Target, a DUF2383 domain-containing protein from Cytophagales: MNVKETRGEVLDQLNKLLTSAHDAEKGYQEAAENVKDAELKSLFLAQSRERAEFGQELDREIRALGGDPEGGTSLASDLHRAWINIKSAVSGSTDKAVAEECQRGDAEALDEYRDVLEQTDIAASTRELLLRQKSKVESAHATMGRLALVV

Starting minibinder, 69 residues: DMKEQLLRLRNRIAEKISKAEDGETRAKYLELYDRVAKAIEDADDDDDDDDIDKYVDLVVDFRIIIKQS

The two are predicted to dock like this:
């Protein structure tokens, strides 16, 4: 088994999660810009800040494993379909549409966390970090679903 | 700053209490007001993941009462 190839795969997947965290940070910022209700705006900004914190944690983890984070150039990935649709939301139930797009974006992030966590060669400390982040994304996904039903 | 957001939420719930048209709706807002007040007491100066989750749940419950009334 080639240890460098195994670590390279983990680093690639961690960089994918870093990109996903930056996408979510920007997506929630855009969600906040597209609602008028102060509580919804505050809720979306809080989620955006949490995803920025996930990005910082992933950046540190990638560096600790000897990798180079690719965070800054991932702004091009704000073309992520779910997060892009927030800007194209039309009149009517805009708050509902925004919440649904956030829910879809978090669902995609959860798939990526699951894929990475299925790796058997992830260090225990890395696994604990990803499980904690995944747990917070799961909570946000459920919350966005509940929010969409009441706005 | 989650504590600031909780304080603003409490103020908005208080406004709803003063304007409630029926006792059942008023009771729901009163119960939520108490939950927010407890979250304010429990909030640290540091924002952490638990504080954000508590705020989110309270906002969703606030919106549920608004929609039902």
């Amino acid at each position: 088994m080639n240890v460098k190839e195994t670590r390279g795969e983990v680093l690639d997947q961690l960089n994918k999660l870093l990109t996903s965290a930056h996408d979510a940070e920007k997506g929630y910022q855009e969600a906040a810009e597209n609602v008028k209700d102060a509580e919804l705006k505050s809720l979306f900004l809080a989620q955006s800040r949490e995803r920025a914190e996930f990005g910082q944690e992933l950046d540190r983890e990638i560096r600790a494993l000897g990798g180079d984070p690719e965070g800054g150039t991932s702004l091009a990935s704000d073309l992520h379909r779910a997060w892009i649709n927030i800007k194209s939301a039309v009149s009517g139930s805009t708050d509902k549409a925004v919440a649904e797009e956030c829910q879809r974006g978090d669902a995609e992030a959860l798939d990526e966390y699951r894929d990475v966590l299925e790796q058997t060669d992830i260090a225990a400390s890395t696994r604990e970090l990803l499980l904690r982040q995944k747990s917070k994304v799961e909570s946000a996904h459920a919350t966005m679903g509940r929010l969409a039903l009441v706005v | 700053d989650m504590k600031e957001q909780l304080l603003r939420l409490r103020n908005r719930i208080a406004e709803k209490i003063s304007k409630a048209e029926d006792g059942e709706t008023r009771a729901k807002y009163l119960e939520l007001y108490d939950r927010v007040a407890k979250a304010i007491e429990d909030a640290d100066d540091d924002d952490d993941d638990d504080d954000i989750d508590k705020y989110v749940d309270l906002v969703v419950d606030f919106r549920i009462i608004i929609k039902q009334s």

The site lay mainly on two helical stretches of the target, E39 to E53 and K136 to V150. Its nonpolar residues, including L40, L43, A46, L147 and V150, were bordered by acidic D37, E39, E50 and E53 and basic K136 and R146. The binder met this surface with helix 3, helped by helix 1 and a loop. All structures and outcomes here were computed, not measured, with each substitution judged from a predicted interface. Each step began from the parent, the best design up to that point.

The first step, I52->P + R63->N, gave a large predicted loss. In the parent's helix 3, I52 rested against target A46, while R63 formed a salt bridge with target D37 and touched target V150. The variant could not be placed reliably. Proline may have disturbed the helix, and asparagine lacks arginine's reach and charge, but the two effects were not separated.

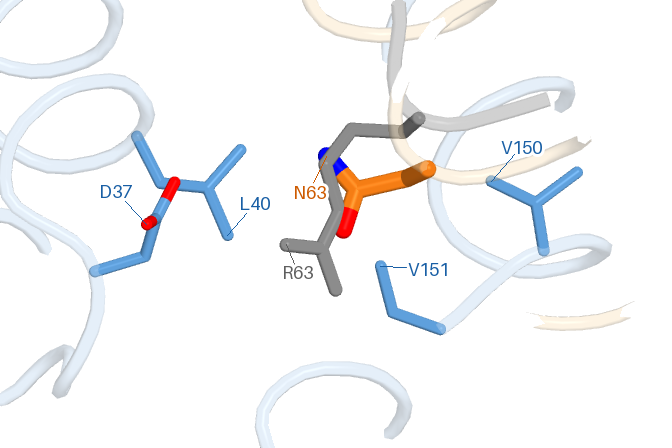
R63->N near target D37, L40, V150 and V151, with the old side chain in gray, the new one in orange and target residues in blue. Throughout, dashed lines are the polar contacts of just the one model drawn; the text goes by what most predictions agree on, which may be fewer bonds.

Q5->S + F62->Y left the ranking about level, so the parent stayed. Q5 in helix 1 had hydrogen-bonded to target S42, which the shorter serine only grazed. Binder R8 picked up a hydrogen bond to that residue, perhaps compensating. F62 had only brushed target E39, and tyrosine found no lasting contact.

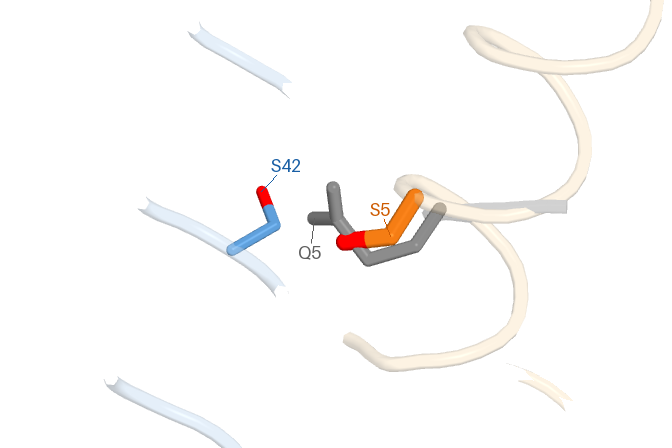
Q5->S beside target S42.

D49->N made no appreciable difference and was not kept. This loop aspartate had a salt bridge to target R132 and lay against target K136, but it also sat near the like charges of target E50 and E53. Asparagine held no stable contact, so lost attraction and relieved repulsion may have cancelled.

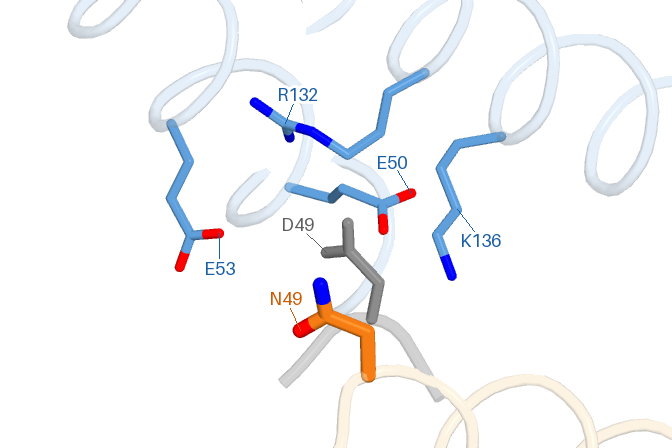
D49->N with target E50, E53, R132 and K136.

I64->V ranked higher and became the parent. Both side chains met target V150 from late in helix 3, so that contact survived the removal of one carbon. Elsewhere, binder I52 reached target E50 and binder D57 gained a hydrogen bond to target T143. The smaller residue may have let the helix settle differently.

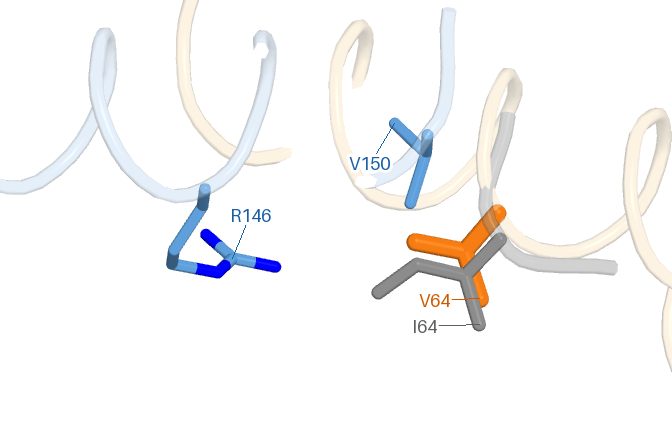
I64->V next to target R146 and V150.

Y55->D ranked far lower. The tyrosine in helix 3 had both leaned on target S42 and hydrogen-bonded to it, and the variant had no dependable binding geometry. Aspartate was probably too short to replace the ring, and it brought negative charge toward a helix already carrying target E39.

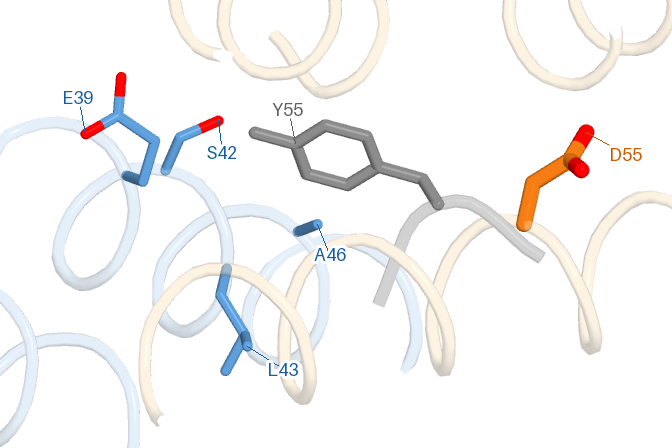
Y55->D, overlaid on the parent's pose, with target E39, S42, L43 and A46.

R63->F produced a large predicted gain and was carried forward. Arginine had paired with target D37 and touched target L40. Phenylalanine gave up the salt bridge and lay against target D37, L40 and V151, suggesting that this largely nonpolar corner suited a ring better than a charge. Helix 1 also engaged more fully: binder R12 now bridged to target D37, binder R8 bridged to target E39, and binder L9 touched that same glutamate.

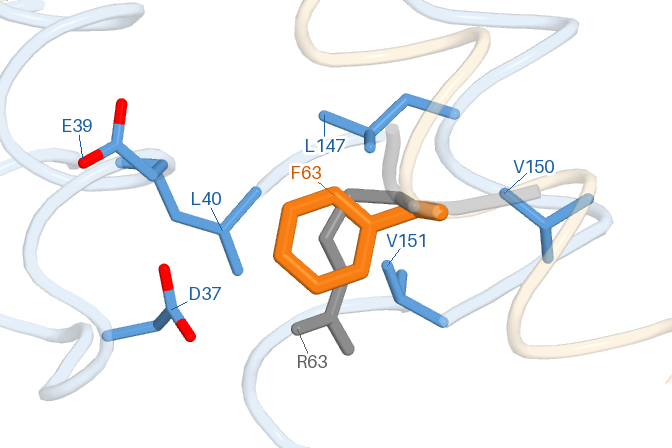
R63->F among target D37, L40, L147, V150 and V151.

With D49->S + D57->N the design ranked higher, and both substitutions entered the parent. Serine in the loop kept contact with target K136, shedding both the bridge to target R132 and the proximity to target E50 and E53. In helix 3, asparagine retained the hydrogen bond to target T143 and exchanged a salt bridge with target R146 for a hydrogen bond. Trimming the binder's dense negative charge may have helped, although D49->N alone had not, and neither substitution could be credited separately.

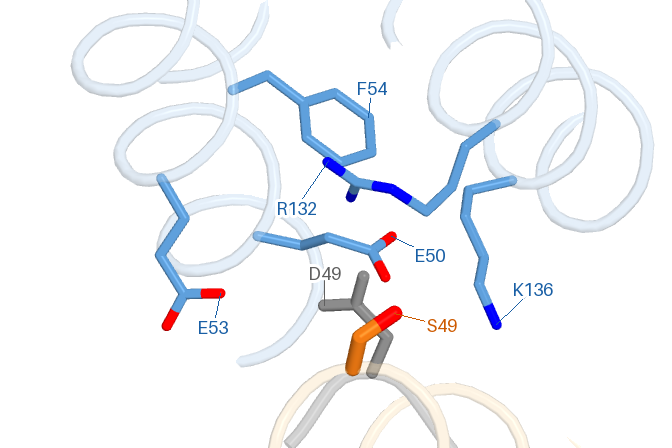
D49->S with target E50, E53, R132 and K136.

Y55->L + V60->D caused a large predicted loss. Y55 had supplied its hydrogen bond to target S42, and V60, midway along helix 3, had nestled against target T143, R146 and L147. No trustworthy pose emerged. Leucine cannot make that side-chain bond, and burying aspartate beside target L147 may have cost more than pairing with target R146 could repay.

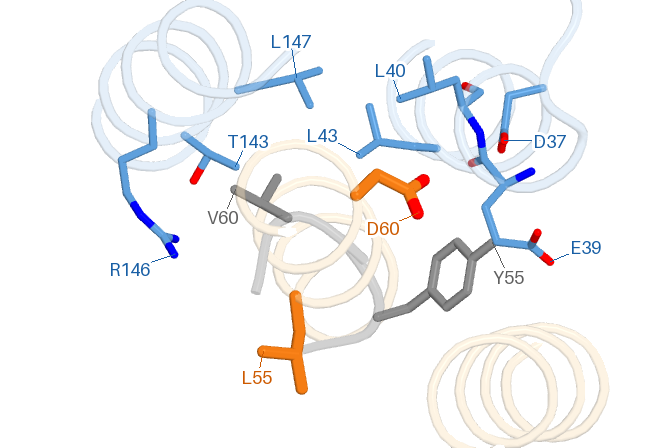
Y55->L + V60->D, overlaid on the parent's pose, with target E39, L43, T143, R146 and L147.

I52->D + Y55->Q ranked lower than the parent. I52 had covered target A46 and E50, and Y55 had held target S42, but neither replacement kept a steady partner. Binder D50 also lost its bridge to target K136, and binder V60 slipped off target T143. Glutamine can form hydrogen bonds, yet in this pairing it did not take over the tyrosine's role.

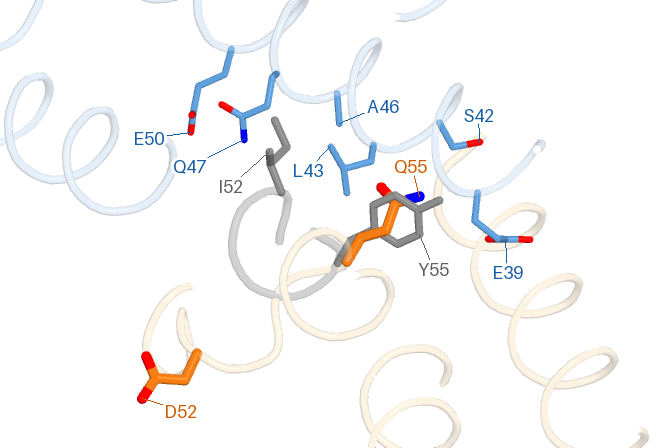
I52->D + Y55->Q facing target S42, L43, A46 and E50.

After V60->S + F63->N, the ranking fell steeply. Valine had fitted against target T143, R146 and L147, and phenylalanine against target D37, L40 and V151. The variant's placement was uncertain. Two small polar side chains probably left too little nonpolar surface for the middle of the site, though the share of each was unknown.

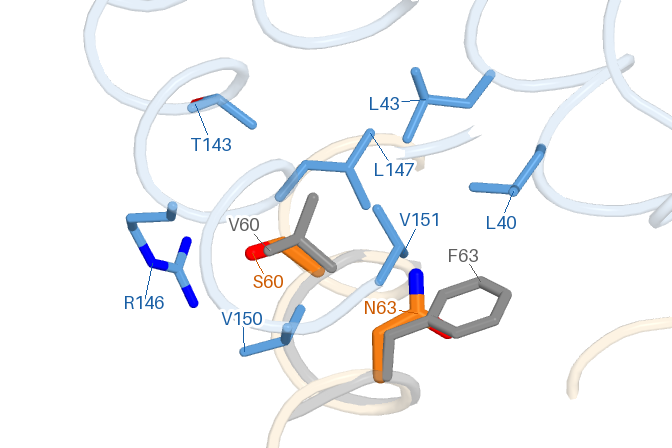
V60->S + F63->N, overlaid on the parent's pose, with target L40, T143, R146, L147 and V151.

R12->Q + K67->L led to a large predicted loss, with no reliable model of the complex. R12 had reached from helix 1 to form salt bridges with target D37 and E39, while K67 lay on target V150 at the end of helix 3. Leucine could plausibly keep a nonpolar contact, so losing the arginine's charge seemed the likelier cause, but it was not tested alone.

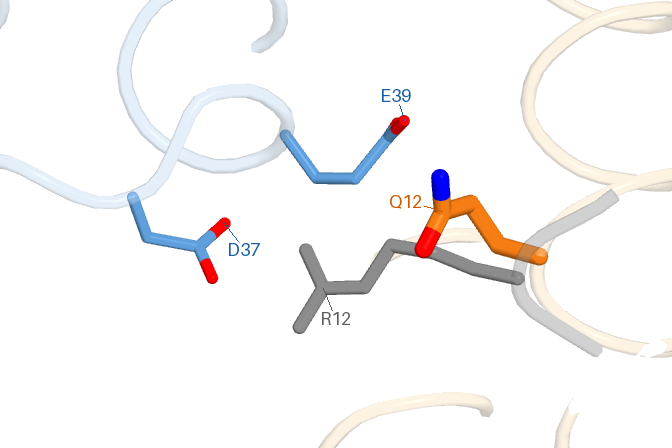
R12->Q opposite target D37 and E39.

R8->A + D53->T brought a predicted gain and became the new parent. Alanine gave up the bridge from R8 to target E39 and scarcely reached that residue. D53 in helix 3 had been caught between attraction to target K136 and repulsion from target E50, whereas threonine only skimmed these and target S139. Relief of that repulsion, or alanine's preference for helices, may have outweighed the lost salt bridges.

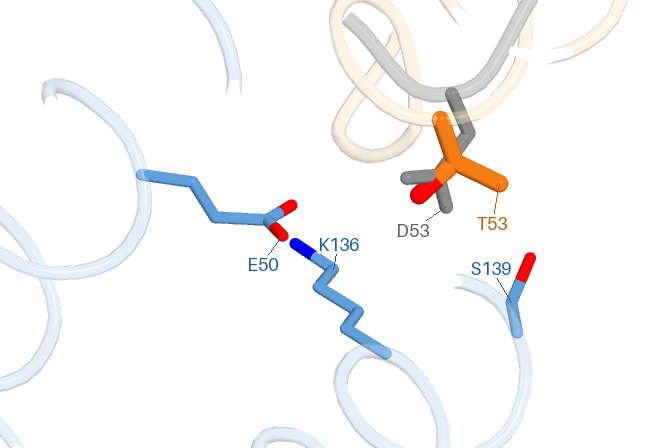
D53->T near target E50, K136 and S139.

V59->K ranked far below the parent. Valine in helix 3 had sat against target E39 and L43. Lysine kept both contacts, adding a salt bridge to target E39 and a hydrogen bond to target S42. However, binder R12 lost its bridge to target D37, binder Y55 its packing against target S42, and binder V56 its contact with target Q47. The long, charged side chain apparently made its own bonds at its neighbours' expense.

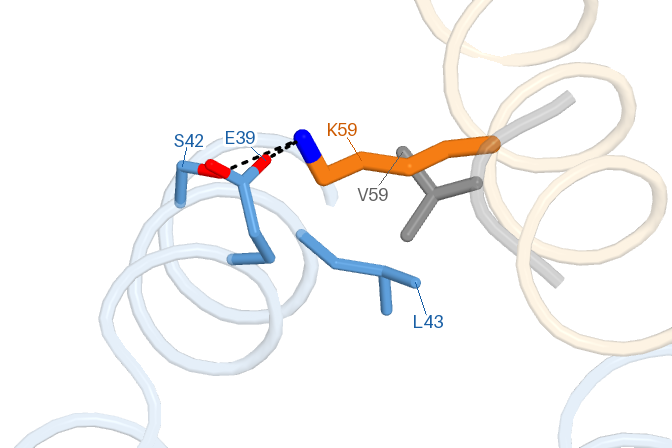
V59->K with target E39, S42 and L43.

For I52->H + D61->Q, the result was a predicted loss. Histidine stayed against target E50 and hydrogen-bonded to target E53, but lacked isoleucine's contact with target A46. Farther along helix 3, glutamine reduced the salt bridge with target R146 to a hydrogen bond. Either change could have been responsible, and new hydrogen bonds from binder Q5 to target S42 and R49 did not make up the difference.

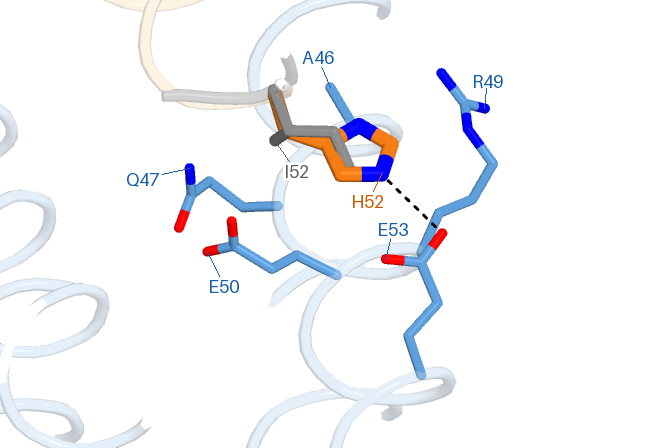
I52->H beside target A46, R49, E50 and E53.

K67->R was essentially neutral, and lysine was retained. Both residues lay against target V150, and arginine added a hydrogen bond to the backbone of target L149. At the edge of an interface, where water competes, such a bond may be worth little.

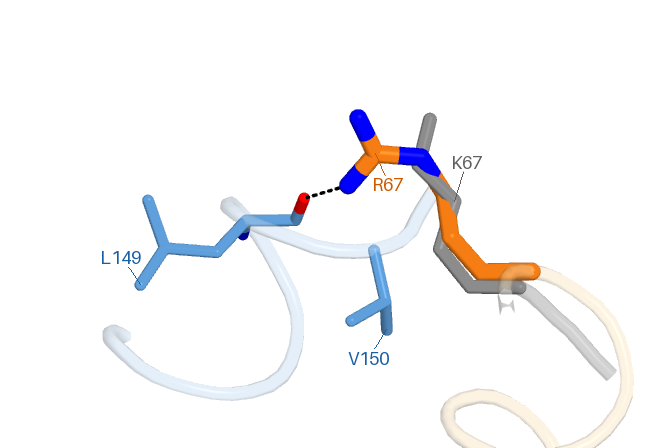
K67->R alongside target L149 and V150.

F63->L ranked lower. The ring had spanned target D37, E39, L40 and V151, of which leucine reached only L40, and binder R12 lost its bridge to target D37. Being nonpolar was apparently not enough here, and the ring's breadth probably mattered too.

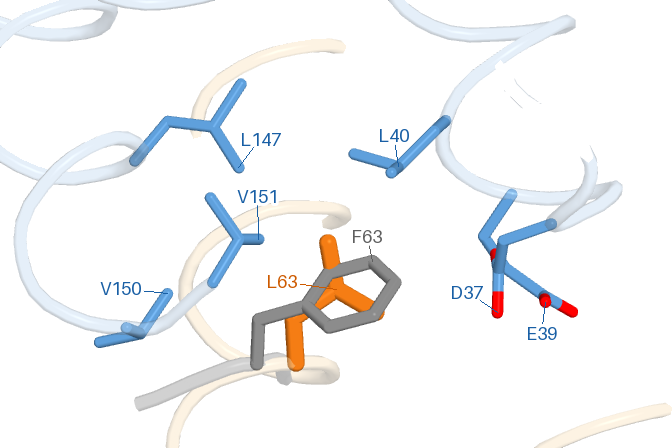
F63->L among target D37, E39, L40 and V151.

The best design overall was the parent established by R8->A + D53->T, which also carried D49->S + D57->N + R63->F + I64->V. It ranked far higher than the starting design, and its interface was predicted with confidence.

Final minibinder: DMKEQLLALRNRIAEKISKAEDGETRAKYLELYDRVAKAIEDADDDDDSDDITKYVNLVVDFFVIIKQS

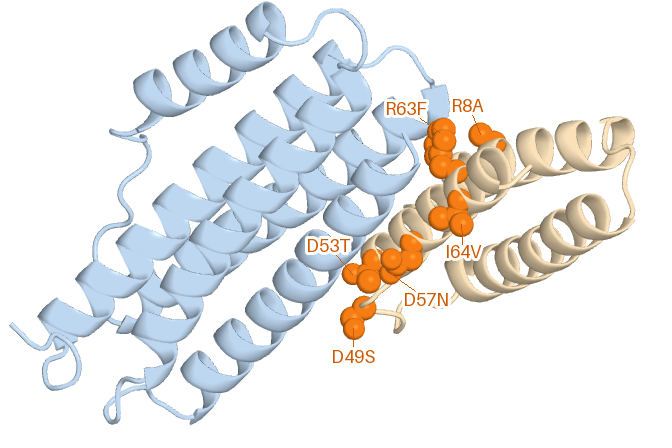
The whole final complex, with the target in pale blue, the binder in pale orange and side chains that differ from the start as orange spheres.

Against this target, the predictions favored a mostly nonpolar face on helix 3. Binder I52 covered target A46, Y55 offered a ring and hydroxyl to target S42, and the compact V56, V59 and V60 lay across target L43, T143 and L147. Single substitutions supported phenylalanine over arginine or leucine at binder position 63, and valine over isoleucine at 64, against target V150.

Around that face, the favored design placed a positive R12 by target D37 and E39, a hydrogen-bonding N57 by target T143 and R146, and an acidic D61 by target R146. Small neutral residues occupied binder positions 49 and 53, where the target's charges were mixed. These preferences came from paired substitutions and were less certain. Either lysine or arginine served at binder position 67. The predictions argued against aspartate at 55 and lysine at 59 and, in combinations, against proline or polar residues at 52, polar residues at 60, asparagine at 63 and removal of the charge at 12.